The target is a bacterial restriction endonuclease, or possibly one domain of it. The site spans its N-terminal helix, a neighboring group of strands and the loop linking two of them, and the binder is a helical minibinder of 74 residues.

Target sequence: MEGFDKFLQSIFKALKRSKTNEIFRDSSSLRNKIILVQDINARLLSELARRPQLMYELDSRKFEELVAKLLQDQGCEVNLTKNTRDGGYDIFCRMKAGPAHLTFLAECKRYAPHNKVGVEIIRGLYGVTETQKANLGLVITTSSFTKDAQEEKLRIGPRIDLKDYSDLCNWLSAYTIIG

Starting binder: SMSIKEYFEMAKARIIIHQMAIDNGIEKLRKLSDEKLKELLRMALDMMGYEYTEKEFENYAKFVLEAREELLNQ

Folding the sequences together gives this model.
Amino acid sequence: MEGFDKFLQSIFKALKRSKTNEIFRDSSSLRNKIILVQDINARLLSELARRPQLMYELDSRKFEELVAKLLQDQGCEVNLTKNTRDGGYDIFCRMKAGPAHLTFLAECKRYAPHNKVGVEIIRGLYGVTETQKANLGLVITTSSFTKDAQEEKLRIGPRIDLKDYSDLCNWLSAYTIIG
Amino acid sequence: SMSIKEYFEMAKARIIIHQMAIDNGIEKLRKLSDEKLKELLRMALDMMGYEYTEKEFENYAKFVLEAREELLNQ
């Protein structure tokens, strides 16, 4: 009896967590913050799916737009920010994950292959994720993560996650429409 | 390989399971039957006012059960 109620409260904590849902209720604010996602067209996505190394030809802003487009195509309500230095994240998403919603913040790092993402980036995004009460913080890079960054993700747990070049290639693979 | 949508479904499931483990302890989570875990999930969803089909619930419950197995097998 007592253990059943405590389990239920734990599930409530996980499901109720997101003050960032309030941002998406203001449709004019959402429209004002979605910038240039439409510039990532189907032809570019198809080319990137076939030749993912072309992601290194994108500047940092275009890479953020690519990630935002990938998420938007999966049914995410996407807010691509202009001022990441003030907010500490690039992309703000809300999507249905099963019957419930998931909110997450994404930080995008378009780094050269040898330039690995360090622990400071993981810590920074996690701090913002906690402050914004998002469910998840997601660090996404064209490169890879240092061992210290990977260990930090493990210490934090599932409210932070890391996506590297290989993960992006997997995400892009859905856009290979010509065989 | 896991689709983007499946990834996020699994990510949410992991958050739920991790919170249950933190609050209740891993051994209590291990002893919770599959059917009791699904009952708890359904109750929480219903009490929060989420609407879903039985197919949607059963599909999502599989991710939650998988997340528990992941955690317990670490």

The structures are computed, and the effect of each edit is inferred from those predictions rather than measured.

## Trial 1: H18L and L32Y

We change H to L at binder position 18, which rests on target P158, and L to Y at position 32, a loop residue against target F7. The pair likely makes a much looser binder than the starting design. No reliable pose emerges, so neither edit can be singled out.

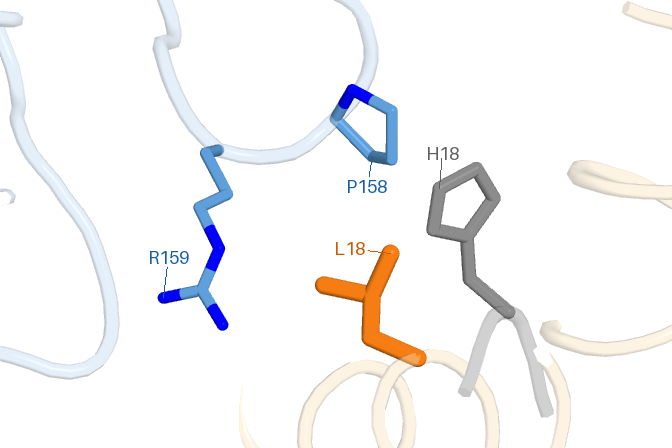
H18L beside target P158 and R159, with the old side chain gray, the new one orange and target residues blue. Each close-up shows one of several predicted models, with close polar atoms joined by dashes; the text follows the consensus of the predictions, so the two can differ.

## Trial 2: Q19R and L29A

Q to R at position 19 replaces a helix 1 residue lying against target S10 and K13; L to A at position 29 trims one that grazes target F7. In predicted binding, this is a long step backward, again without a trustworthy pose. Arginine near K13 might be repelled, but the alanine could equally be responsible.

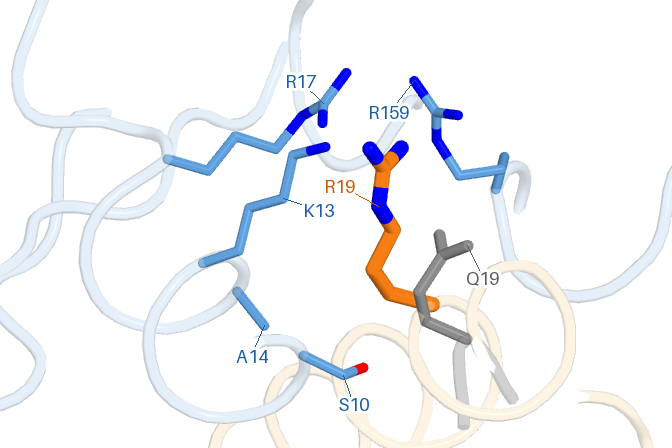
Q19R among target S10, K13 and R159.

## Trial 3: L29Q and Y50E

L to Q at position 29, at the edge of target F7, comes with Y to E at position 50, which lies against the target's loop at P99 and A100. In silico, this looks like a major downgrade. The binder cannot be placed with confidence, and either loss of hydrophobic surface could matter.

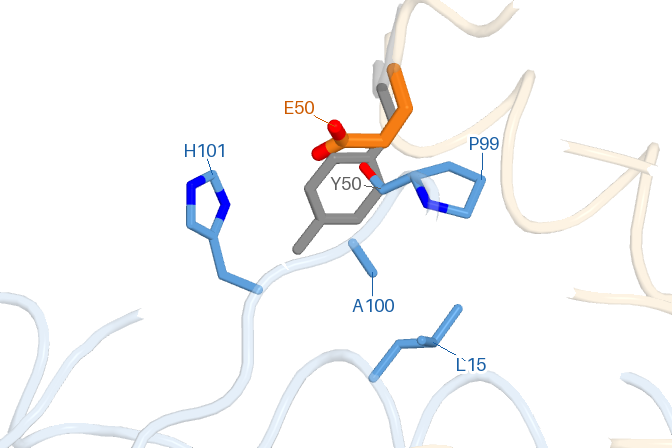
Y50E, laid onto the earlier pose, near target P99, A100 and H101.

## Trial 4: M20Q

M to Q at position 20 alters a helix 1 residue nestled against target F7, S10 and I11. Per the model, it probably lowers affinity sharply, and the pose becomes uncertain. Burying a polar amide against F7 and I11 is a plausible cost.

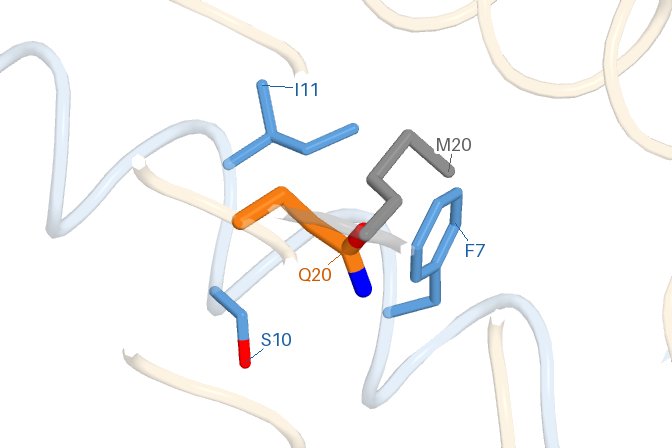
M20Q facing target F7, S10 and I11.

## Trial 5: Y50N

Y to N at position 50 removes the ring lying on target P99 and A100. Modelled with the target, the variant is seemingly a stronger binder, and it becomes the current lead. N50 hydrogen-bonds to the P99 backbone, while binder K12 and L45 gain contact with A100 and L45 also reaches L15. A small polar residue may let the target's loop settle closer.

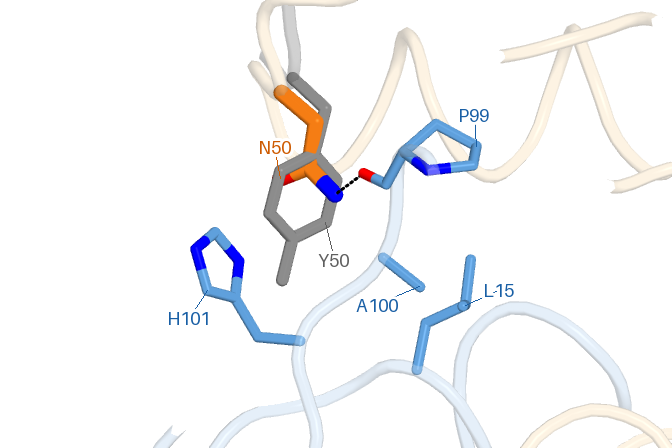
Y50N beside target P99, A100 and H101.

## Trial 6: K5R and K12L

K to R at position 5 changes a residue that brushes target Q74. K to L at position 12 replaces one that hydrogen-bonds to target N135 and the A14 and H101 backbones, amid L15, A97, A100 and L102. Together they likely make a tighter binder, and both are carried forward. R5 hydrogen-bonds to the Q74 and K96 backbones, while L12 keeps only L102. Removing a charge from these greasy surroundings may help, though the edits are not separated here.

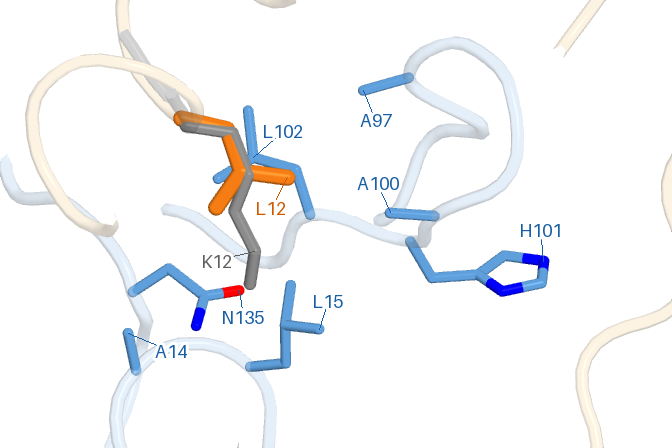
K12L among target A14, L15, H101, L102 and N135.

## Trial 7: K28Y

K to Y at position 28, in helix 2, replaces a residue just within reach of target F7. For predicted binding it is neither a gain nor a loss, so the current lead stands. The tyrosine does settle against F7, but perhaps too peripherally to count.

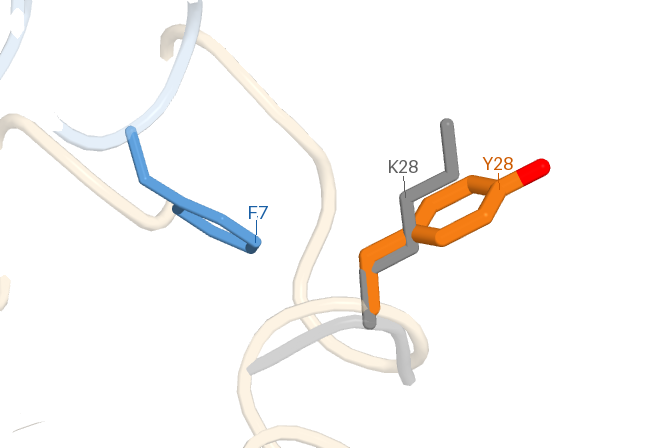
K28Y next to target F7.

## Trial 8: M20A

M to A at position 20 shortens the side chain covering target F7 and I11. Computationally it looks like a wash and is not kept. A20 retains F7 and loses I11, while binder K28 and L29 close in on F7. Polarity may therefore matter more than size here, although glutamine was tried in an earlier background.

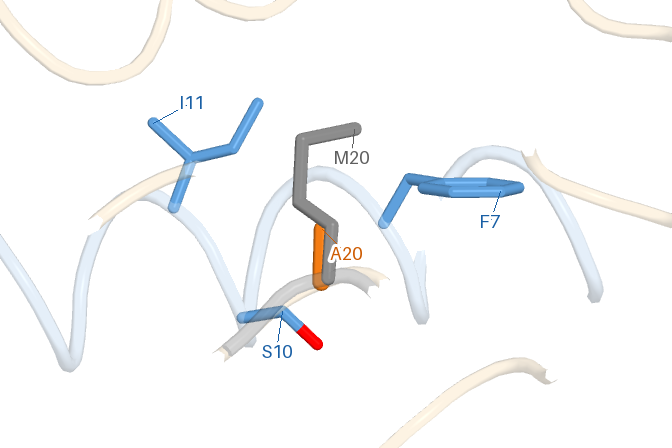
M20A opposite target F7, S10 and I11.

## Trial 9: E51D and Y60F

E to D at position 51, which skims target K96, accompanies Y to F at position 60, whose ring lies on target G98 and P99. The model suggests no real change in affinity, and the current lead stays. D51 remains marginal and F60 keeps P99, so the tyrosine hydroxyl seems dispensable.

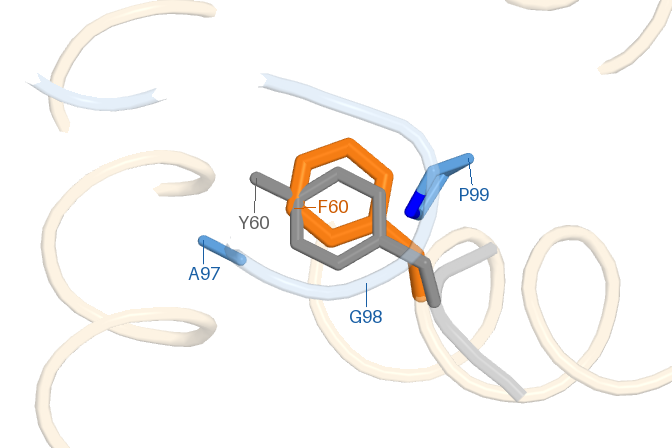
Y60F beside target A97, G98 and P99.

## Trial 10: D23S and K28E

D to S at position 23 replaces a residue that hydrogen-bonds to target S10 and forms a salt bridge with K13; K to E at position 28 reverses a charge on the fringe of target F7. The modelled variant seems no different as a binder and is set aside. S23 keeps only its backbone hydrogen bond to K6, and E28 stays peripheral. The lost polar contacts may be worth little in competition with water.

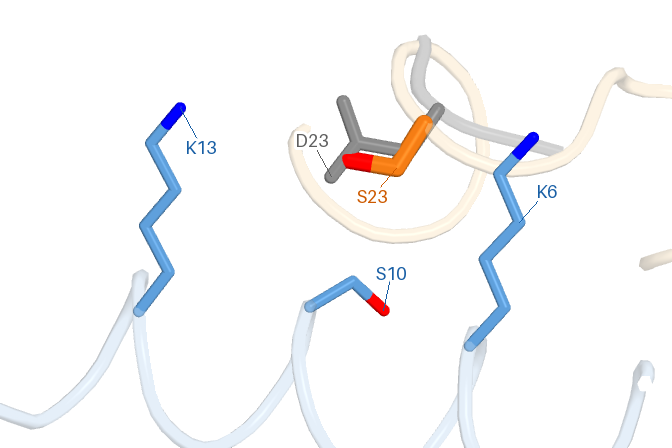
D23S near target K6, S10 and K13.

## Trial 11: L29I

L to I at position 29 reshapes a side chain that only glances off target F7. It likely leaves the binder neither tighter nor looser than the current lead, which we retain. I29 meets F7 more fully, as does binder K28, but extra contact on this ring again seems to add little.

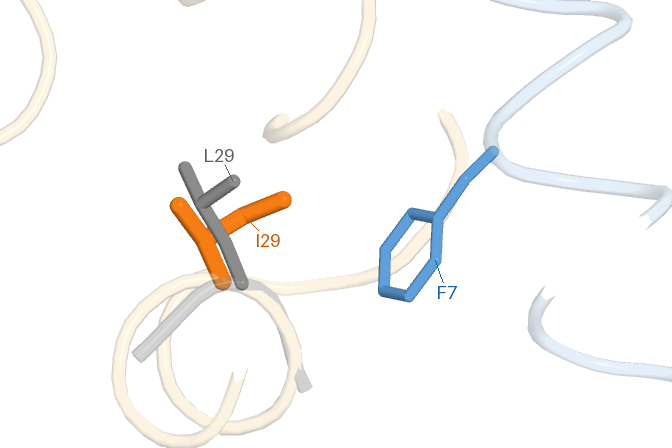
L29I alongside target F7.

## Trial 12: Y7K and N50L

Y to K at position 7 removes a ring that rests on target L138 and K163 and hydrogen-bonds to D161. N to L at position 50 removes the amide bonded to the target's P99 backbone. In predicted binding, the pair is a step backward. Binder K7 scarcely reaches K163, and L50 touches A100 without a hydrogen bond. Either loss could explain the decline.

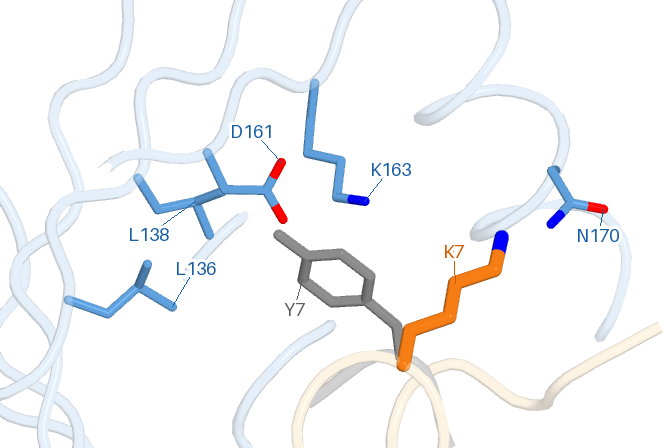
Y7K near target L138, D161 and K163.

## Trial 13: N50D

N to D at position 50 puts a charge on the residue bonded to the target's P99 backbone. In silico it looks like an upgrade, and it becomes the current lead. D50 trades that bond for a salt bridge with target K19 and a hydrogen bond to H101. A short carboxylate appears to suit this basic corner; glutamate's poor showing may reflect its extra length or the accompanying L29Q.

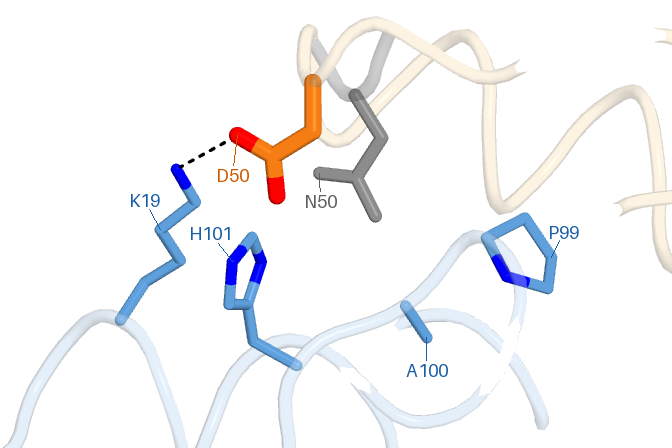
N50D among target K19, P99, A100 and H101.

## Trial 14: F8Y and Y52W

F to Y at position 8 adds a hydroxyl within the pocket of target L71, M95, L102, F104, L136 and L138; Y to W at position 52 enlarges a ring on target P99. Per the model, affinity is probably unchanged, and neither edit is kept. Y8 hydrogen-bonds to D161 but loses L71 and L138, possibly an even trade, while W52 stays on P99.

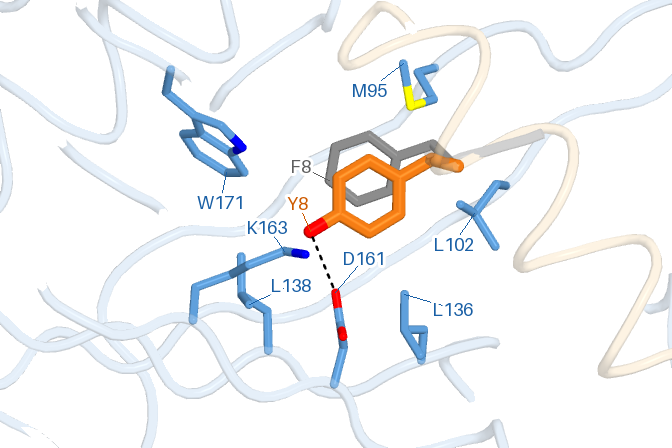
F8Y among target M95, L102, L136, L138 and D161.

## Trial 15: R5T

R to T at position 5 replaces the arginine bonded to the target's Q74 backbone. In the modelled complex the variant seems to bind about as well, so the current lead stands. T5 only brushes Q74 and M95. That the bond is expendable suggests K12L supplied most of the gain in trial 6.

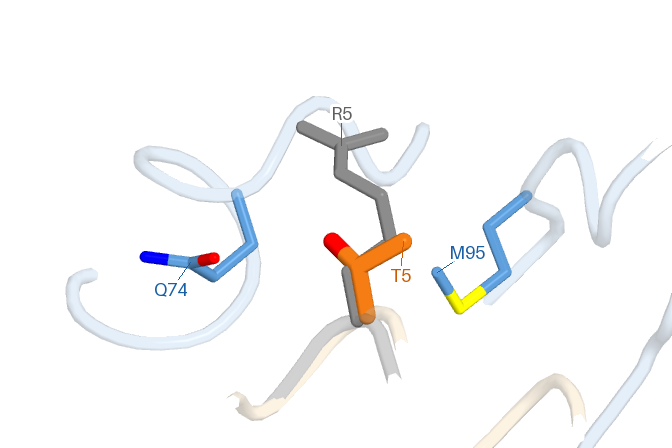
R5T beside target Q74 and M95.

## Trial 16: M20F and L29Y

We try M to F at position 20, against target F7 and I11, with L to Y at position 29, on the margin of F7. The pair likely makes a looser binder than the current lead. F20 keeps both contacts, Y29 has no consistent partner, and binder Q19 loses S10. Two rings may crowd this region, but the contacts do not settle it.

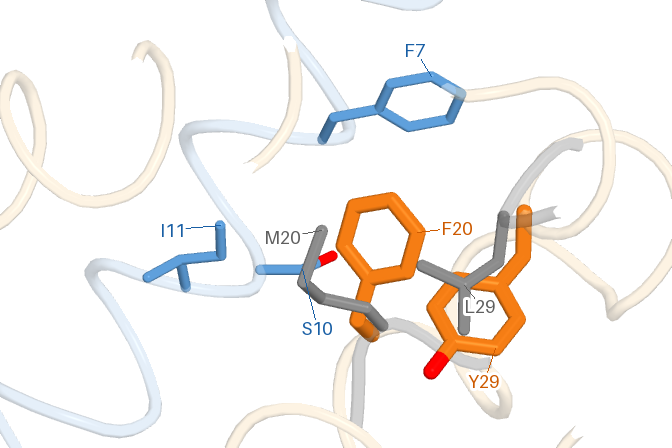
M20F and L29Y around target F7, S10 and I11.

## Trial 17: M48Y

M to Y at position 48 changes a helix 3 residue spread across target F12, L15, K16 and K19. For predicted binding, it is a setback. Y48 gains hydrogen bonds to S18 and the H101 backbone but leaves F12 and K16, and binder L45 loses A100. The new bonds apparently cannot repay the packing of a flexible methionine.

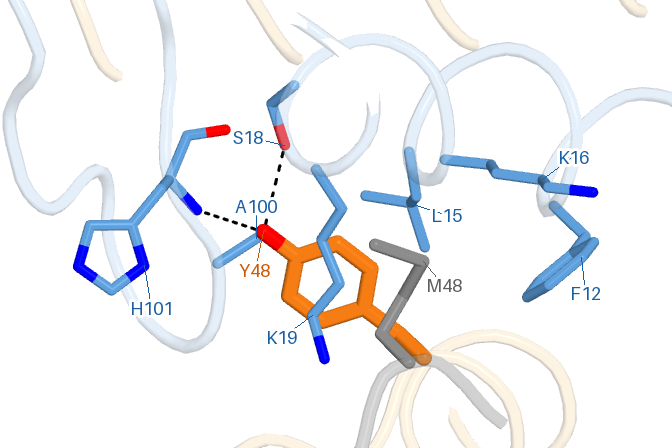
M48Y among target F12, L15, K16, S18, K19 and H101.

## The resulting design

The best design is that of trial 13, carrying K5R, K12L and Y50D. Its interface is confidently modelled, and it is predicted to bind far better than the start.

Final binder: SMSIREYFEMALARIIIHQMAIDNGIEKLRKLSDEKLKELLRMALDMMGDEYTEKEFENYAKFVLEAREELLNQ

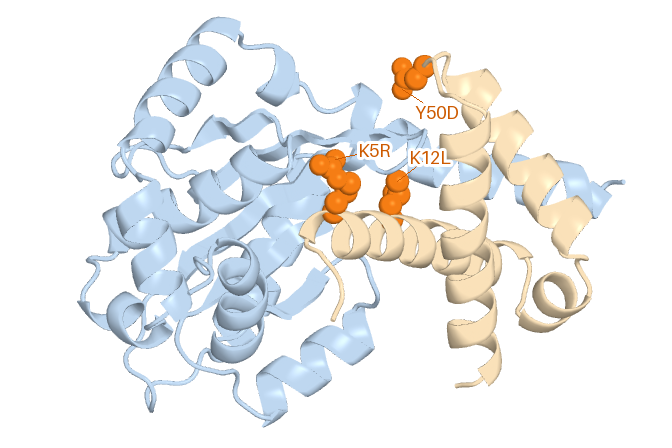
The final complex, with the target pale blue, the binder pale orange and the changed side chains as orange spheres.

## What this target wants

The predictions favor a binder that covers two hydrophobic surfaces. On the target's strands, binder position 8 fills the pocket with an aromatic ring, flanked by Y7 and a nonpolar residue, probably better than lysine, at position 12. On the target's N-terminal helix, binder L40, M43, A44, L45 and M47 supply packing, though they were never varied; position 48 prefers methionine to tyrosine, and position 20 accepts methionine or alanine. Position 50 favors a short polar side chain, best of all aspartate facing target K19 and H101.

Positions 5, 23, 28, 51, 52 and 60 tolerate the changes tried. The predictions argue against glutamine at 20 and, less firmly because the evidence comes from paired edits, against lysine at 7, added bulk at 20 and 29, and edits H18L, Q19R and L32Y. Position 29 is safest as leucine or isoleucine. An added hydrogen bond is not reliably favored when it costs hydrophobic packing.